# Fitting a helical minibinder to a peptidyl-prolyl cis-trans isomerase

The site on this target, a peptidyl-prolyl cis-trans isomerase from the FCB group of bacteria, mixes oily side chains with charged groups and glycine-containing loops. Covering such a surface displaces water, which is generally favorable for its nonpolar parts but costly for any polar group left without a partner.

All structures and outcomes here are computed predictions, with no experiment to confirm them.

Target sequence: MGNAPSLVLETTRGTVTLQLLTAEAPLTVQTVARLALDGHYDGVPFHRVLPNFMAQTGDIVARDGTGEPGFTIRTELTQLPFEAGVVGMANLGSLDSENSQFFITHSRQPHLARGFTAFGWVSSGMDVVDLLEPLDAILSATVVPG

Starting binder, 70 residues: MDKEFEESFKFLEELLEEYEKEKDEAIKNAFLFILEKVYKQVKKFGKDKIAKKYRKRIKKLYKRFEKLQQ

Modelled complex:
């Protein structure tokens, strides 16, 4: 439980800390962590926020959800249910189409587990997640070793 | 093209079947979230004959969903 890294998001609304699930979704965690380390998430907005469902961010190309960064990764379906505060990897409507975008659930969304990689959860700052609105942004994303 | 889209449509149809049995907001959220993503992918093919087929299927799914809202 303590060996996996955390991702600390400084946002325009405050700080959100995500405990990452390296054992369950190693490729997804590696991809997101690398993008964060290289500064690619800096300044990226939460382009889609659906009340009582989720807040989505991570379009490092177009900043509006339409970007394609030139790579995709495999879906890593896990046993982690999509409870409130779970971090899932966004995709293009099919398995194996994930790239850089991710979302954080506001509430329990059990039906997402069949189609989306769950790769972490909010370990602190859920109150910040609940306040995110469109145009809020990631100011910085820092990987913290476990 | 086909196999990716067919899997997505199968998932959407299963979500609608579950929603029909129980009008759970979580099922609705999942259905609309995935449907929008599939729609955006289909739009990239423009007026292609295959894209027309999938657009019709999306419309049918959405109409079925709307009827369940009544």
């Amino acid at each position: 439980m303590g060996n996996a890294p955390s991702l600390v998001l400084e946002t325009t609304r405050g700080t959100v800390t995500l405990q990452l699930l390296t054992a369950e979704a190693p490729l997804t965690v590696q991809t997101v962590a690398r993008l964060a380390l290289d500064g690619h998430y800096d300044g990226v907005p939460f382009h889609r926020v659906l009340p009582n469902f989720m807040a989505q961010t991570g379009d490092i190309v177009a900043r509006d959800g339409t970007g394609e960064p030139g790579f995709t990764i495999r879906t890593e379906l896990t046993q982690l249910p999509f409870e409130a505060g779970v971090v899932g990897m966004a995709n293009l409507g099919s398995l194996d189409s994930e790239n850089s975008q991710f979302f954080i659930t506001h509430s329990r969304q059990p039906h997402l587990a069949r189609g989306f990689t769950a790769f972490g959860w909010v370990s602190s700052g859920m109150d910040v997640v609940d306040l995110l609105e469109p145009l809020d942004a990631i100011l910085s994303a820092t990987v913290v070793p476990g | 093209m086909d196999k990716e889209f067919e899997e997505s449509f199968k998932f959407l149809e299963e979500l609608l079947e579950e929603y029909e049995k129980e009008k759970d907001e979580a099922i609705k959220n999942a259905f609309l979230f995935i449907l929008e993503k599939v729609y955006k992918q289909v739009k990239k093919f423009g007026k292609d004959k295959i894209a027309k087929k999938y657009r019709k299927r999306i419309k049918k799914l959405y109409k079925r969903f709307e009827k369940l809202q009544q």

Replacements are always in the binder. Each mutant is made from, and compared with, the working design, meaning the best sequence so far.

## The faces of helices 1 and 2

The first mutant changes S to R at position 8, in helix 1. The starting binder has no reliable placement on the target, so none of its residues has assignable partners. Predicted binding is reduced. The mutant cannot be placed either, which leaves the cause unknown.

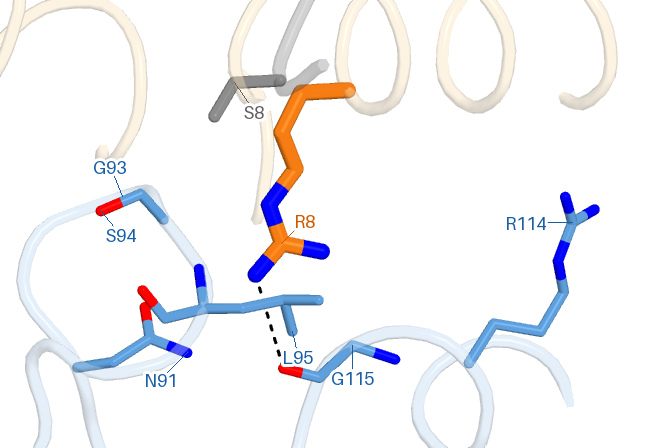
S to R at position 8, with the old side chain gray, the new one orange, and target residues including G93, S94 and R114 blue. Here and below, any dashes link polar atoms that lie close in one sampled model; a bond that most other predictions lack is treated as absent in the text.

In helix 2, E to Q at position 36 removes a negative charge while keeping the shape. This is predicted to weaken binding. The charge may matter, but no dependable model shows how.

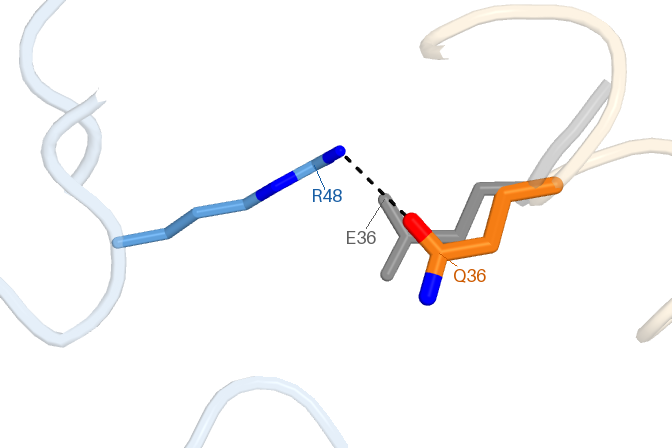
E to Q at position 36, with target R48.

The next mutant combines E to I at position 14, N to E at 29, F to L at 33 and K to H at 37. Predicted binding falls. Placement remains uncertain, and no individual replacement can be blamed.

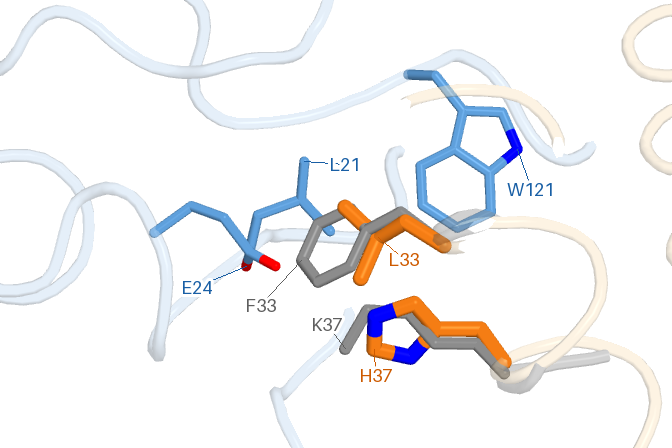
K to H at position 37 and F to L at 33, with the old binder overlaid on the new pose and target L21, E24 and W121.

E to A at position 36 trims the acidic side chain to a methyl group. Binding is expected to weaken. Contacts are still unresolved, although alanine shares with glutamine the loss of charge.

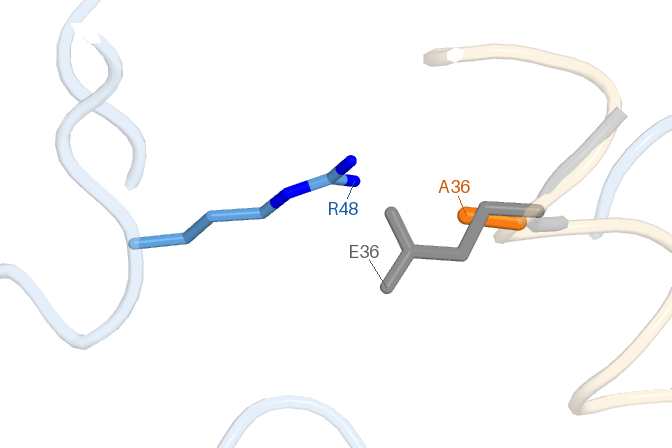
E to A at position 36, with target R48.

Another mutant joins E to T at position 14, L to M at 15, A to V at 26 and E to Q at 36. It lowers predicted binding, with no trustworthy pose to explain why. The starting sequence remains the working design.

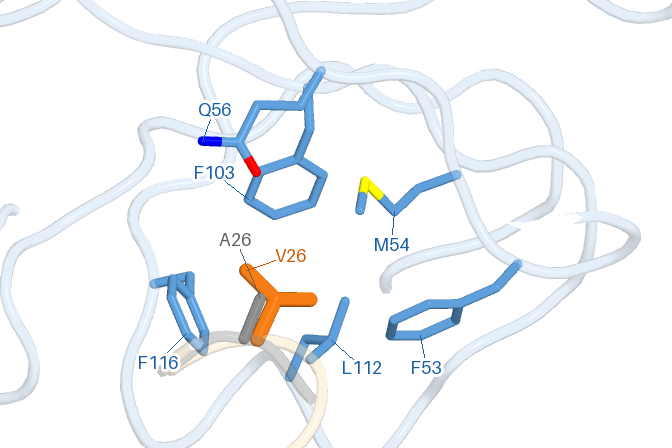
A to V at position 26, with the old binder overlaid on the new pose and target F53, M54, F103 and F116.

E to F at position 4 comes paired with E to D at 36, making one glutamate aromatic and shortening the other. Predicted binding is improved, and both enter the working design. A well-defined pose now appears. Binder F4 lies against target L92, G93 and S94, with a backbone hydrogen bond to S94, while binder D36 forms a salt bridge with target R48. The ring covering a loop and the acid pairing with a base could each contribute.

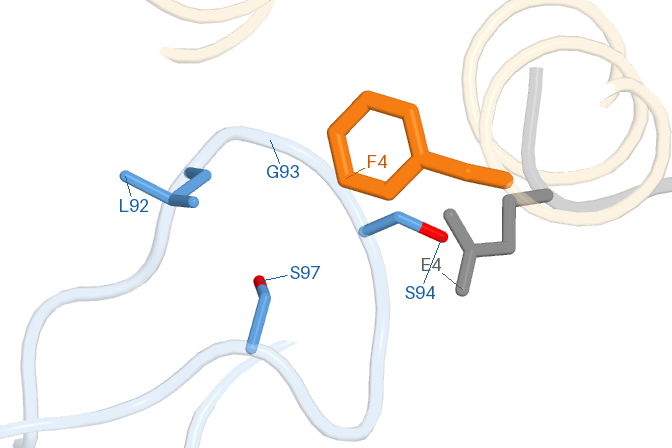
E to F at position 4, with target L92, G93, S94 and S97.

## Helix 2 and the loops around it

The following mutant makes E to G at position 7, A to L at 26, K to L at 40 and F to K at 45. Beforehand, binder E7 hydrogen-bonds to target S94, and binder A26 grazes target R108 through H111. Binder K40 sits near the similarly charged target R48, while binder F45 has no lasting partner.

The set is predicted to strengthen binding and is carried forward. Binder L26 rests on target P110 and binder L40 on target T66; binder G7 only brushes target S94, and binder K45 stays unengaged. Elsewhere, binder K37 exchanges a hydrogen bond to the target N91 backbone for one to target Q56, and binder A30 takes over from L15 against target H111. Less repulsion and better packing are plausible causes, but their shares cannot be separated.

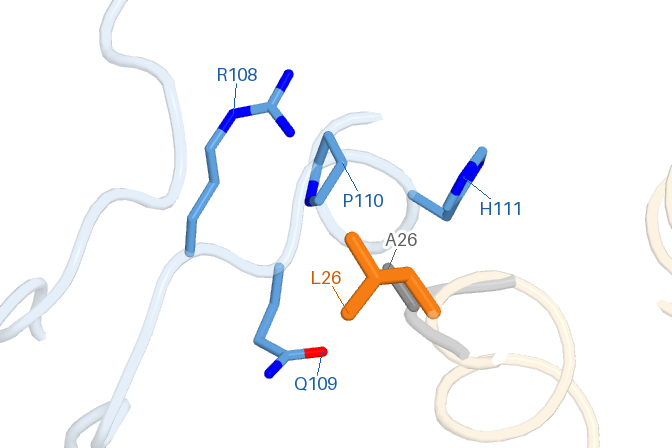
A to L at position 26, with target R108, Q109, P110 and H111.

K to E at position 44 reverses the charge of a residue that hydrogen-bonds to the target T66 backbone and pairs with target E68. Predicted binding drops sharply. The binder loses its defined placement, probably because an attraction to target E68 becomes a repulsion.

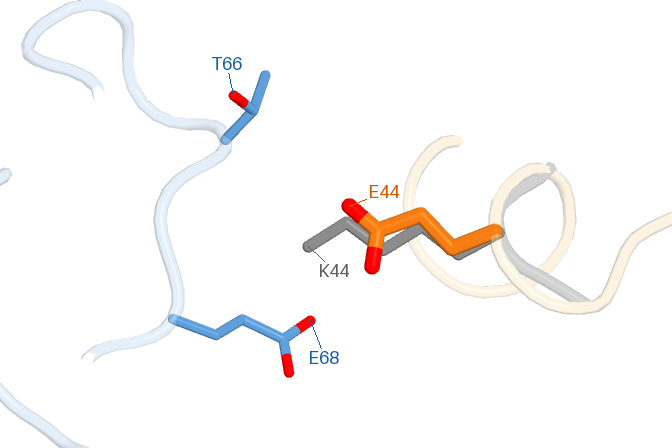
K to E at position 44, overlaid on the earlier pose, with target T66 and E68.

K to H at position 37 alters a lysine that hydrogen-bonds to target Q56 and lies against target G93 and F116. This is predicted to weaken binding greatly. No reliable pose remains; perhaps a rigid ring cannot fit where a flexible chain can bend.

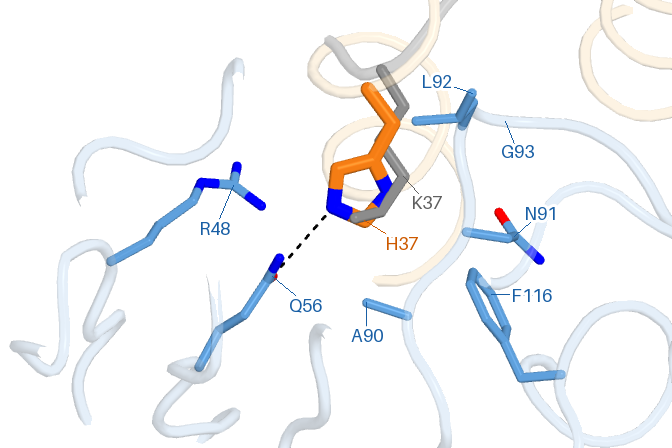
K to H at position 37, with target R48, Q56, G93 and F116.

The next combination is F to L at position 11, L to E at 26, A to Q at 30 and K to T at 37. Binder F11 touches target R114 and G115, binder L26 and A30 meet target P110 and H111 respectively, and binder K37 reaches target Q56. Predicted binding is much reduced, and the pose becomes uncertain. Putting polar groups at packing positions may be costly, though no one replacement is isolated.

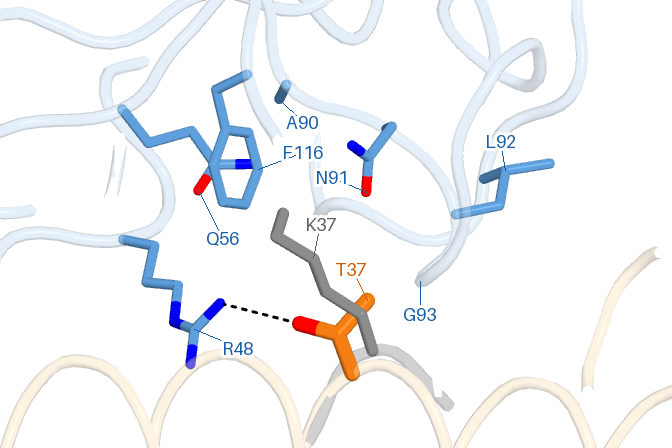
K to T at position 37, with target R48, Q56, G93 and F116.

On its own, F to L at position 11 shrinks the helix 1 side chain lying on target R114 and G115. Predicted binding is essentially unchanged, and the working design keeps F11. Binder L11 still meets target R114, and binder F33 gains contact with target L112. The ring at 11 seems dispensable, suggesting that the preceding loss involves the other replacements.

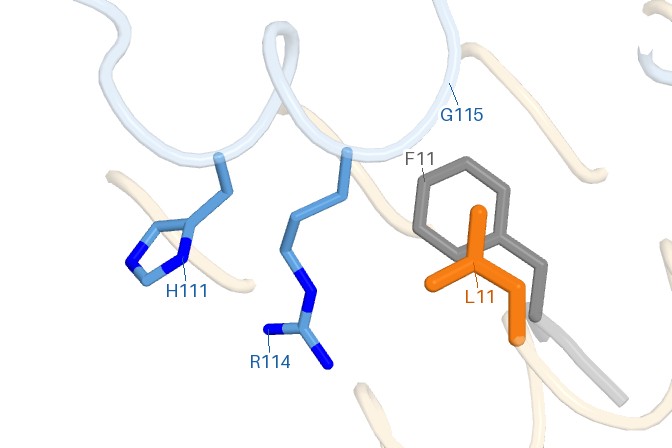
F to L at position 11, with target H111, R114 and G115.

L to E at position 40 puts an acid where leucine rests on target T66. A large loss of predicted binding follows, with no dependable placement. Although target R48 is nearby, stripping water from a carboxylate here may cost more than any attraction repays.

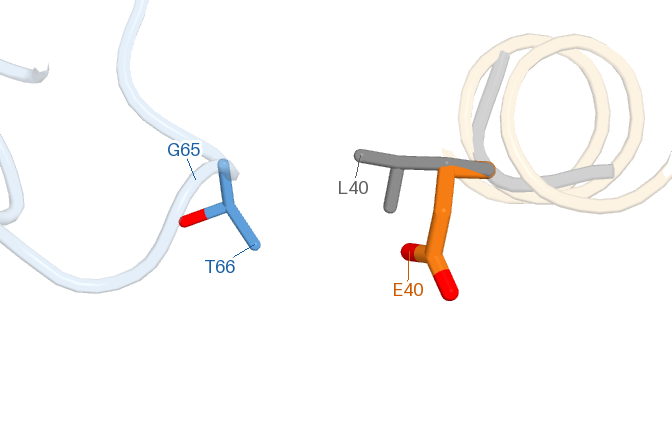
L to E at position 40, overlaid on the earlier pose, with target G65 and T66.

S to D at position 8 accompanies L to F at 40. The serine hydrogen-bonds to the target G93 backbone, and the leucine contacts target T66. Binding is expected to be far weaker, and the pose is unresolved. Aspartate cannot donate a hydrogen bond as serine does, and phenylalanine may be too bulky; either could be responsible.

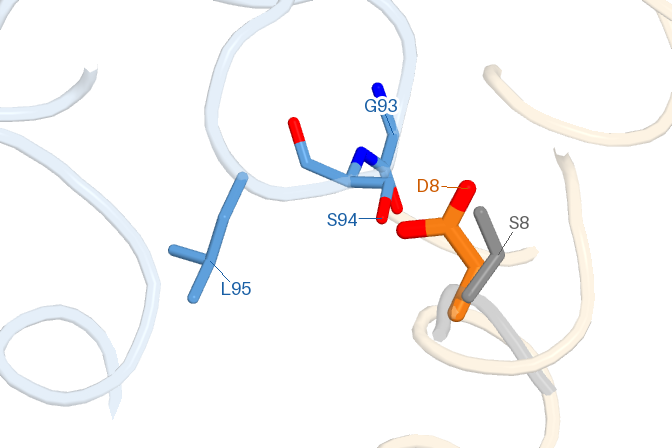
S to D at position 8, overlaid on the earlier pose, with target G93, S94 and L95.

## The hydrophobic pocket and its polar rim

F to K at position 33 replaces a ring nestled among target F53, M54, F103 and F116. Predicted binding falls steeply. The mutant has no settled placement, most likely because this oily pocket offers little to compensate for burying a charge.

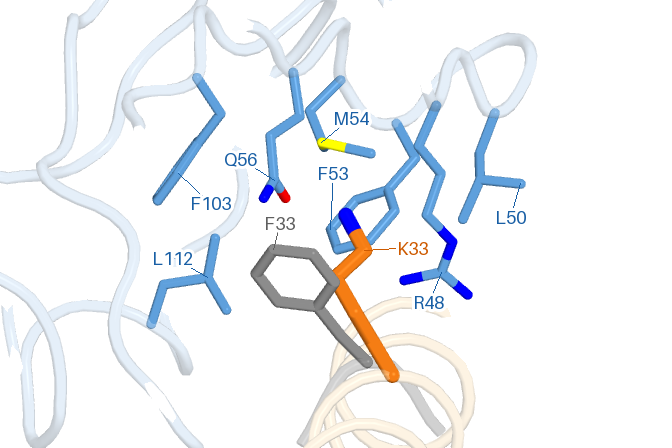
F to K at position 33, overlaid on the earlier pose, with target F53, M54, F103 and L112.

K to G at position 37 deletes the side chain that reaches target Q56, G93 and F116. Predicted binding is greatly improved, and glycine joins the working design. Binder G37 only skims target R48 and L92. Contacts also shift far away: binder M1 gains target E68 and L92, while binder F4 trades packing against target L92, G93 and S94 for T72.

Lysine may have cost more in crowding or charge burial than its hydrogen bond returned. Since histidine fares so poorly, removing the charge is apparently not enough, and shape probably matters too.

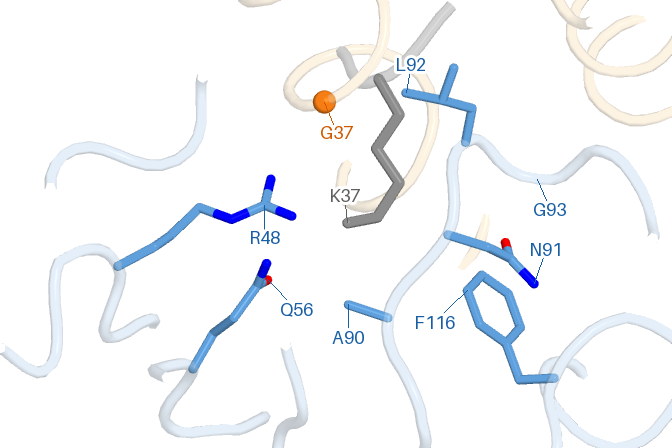
K to G at position 37, with target R48, Q56, L92 and F116.

F to Y at position 33 adds a hydroxyl to a ring now surrounded by target R48, F53, M54, F103, L112 and F116. The replacement is predicted to weaken binding. Tyrosine hydrogen-bonds to target Q56 but loses target F103 and L112, and the recently gained contacts of binder M1 and F4 disappear. Accommodating the hydroxyl may pull the ring from its best nonpolar fit.

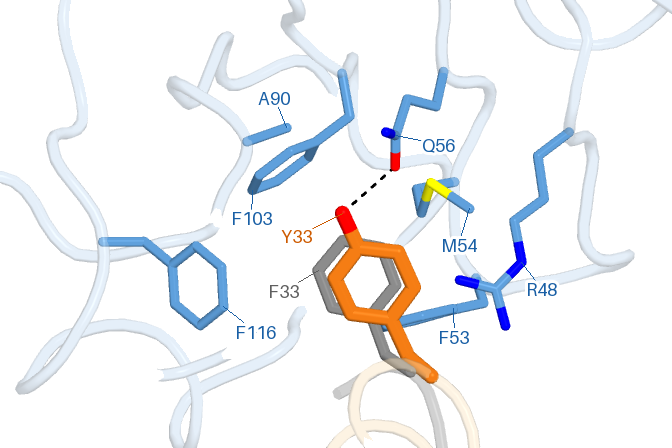
F to Y at position 33, with target F53, M54, Q56 and F103.

Another mutant combines S to A at position 8, K to E at 10, D to E at 36 and G to Q at 37. Binder S8 now hydrogen-bonds to the target L92 backbone, binder K10 has no regular partner, binder D36 pairs with target R48, and binder G37 grazes target R48 and L92.

Predicted binding is reduced. Binder A8 touches target G93 but lacks serine's hydrogen bond, binder E10 remains unengaged, and binder E36 keeps the salt bridge. Binder Q37 lies against target L92 and hydrogen-bonds to target R48 and the G65 backbone. Binder M1 and F4 again lose their recent contacts. These losses near the binder's N terminus may outweigh the gains.

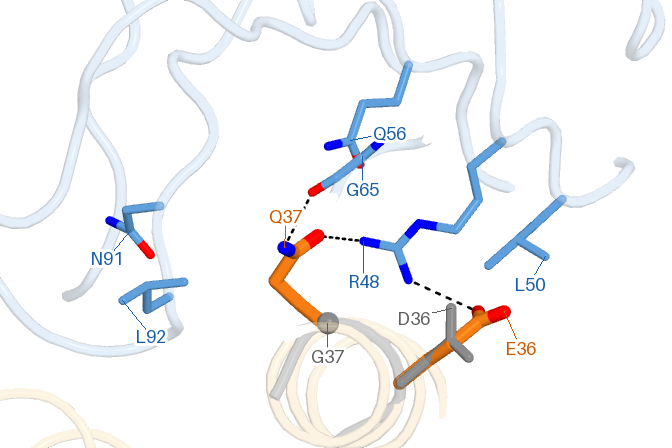
G to Q at position 37 and D to E at 36, with target R48, G65 and L92.

Made alone, G to Q at position 37 adds a neutral amide where glycine lightly meets target R48 and L92. It is predicted to strengthen binding and is kept. Binder Q37 hydrogen-bonds to the target G65 backbone, and binder Q41 gains a hydrogen bond to the target T66 backbone. A flexible, uncharged chain seems to reach this loop without lysine's charge or histidine's rigidity. The previous mutant's decline therefore points to its other replacements, alone or combined with glutamine.

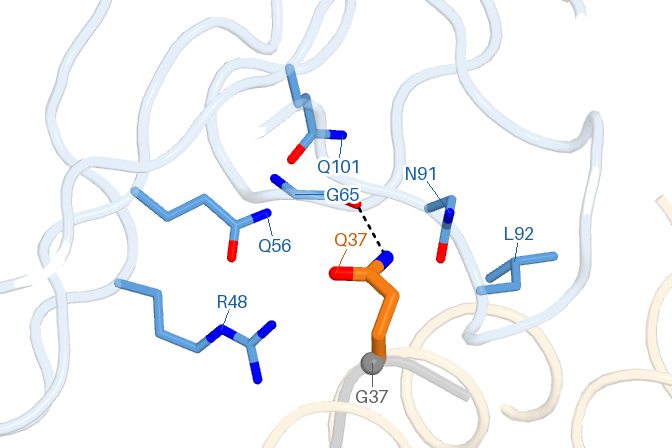
G to Q at position 37, with target R48, Q56, G65 and L92.

## The whole interface

This working design is the best overall, with predicted binding far stronger than at the start. It carries E to F at position 4, E to G at 7, A to L at 26, E to D at 36, K to Q at 37, K to L at 40 and F to K at 45.

Final binder: MDKFFEGSFKFLEELLEEYEKEKDELIKNAFLFILDQVYLQVKKKGKDKIAKKYRKRIKKLYKRFEKLQQ

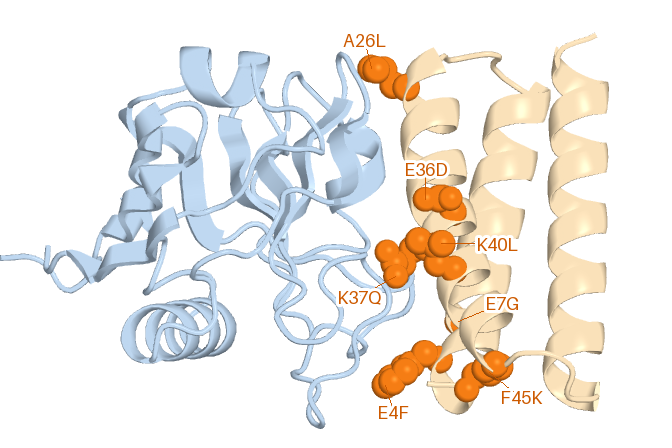
The final complex, with the target pale blue, the binder pale orange, and side chains that differ from the start as orange spheres.

The predictions favor phenylalanine at binder position 33 to fill the hydrophobic pocket, a flexible neutral amide at 37 to reach the target G65 backbone, and lysine at 44 near target T66 and E68. They also favor leucine at 40 and an acid at 36 facing target R48. Binder F4 against the loop around target L92, binder S8 bonding to that loop's backbone, and binder L26 on target P110 fit well, though their support comes only from combined replacements. Binder position 11 accepts phenylalanine or leucine.

The predictions argue against a positive charge or added hydroxyl at binder position 33, lysine or histidine at 37, and glutamate at 40 or 44. They favor a new hydrogen bond where it leaves the surrounding packing intact.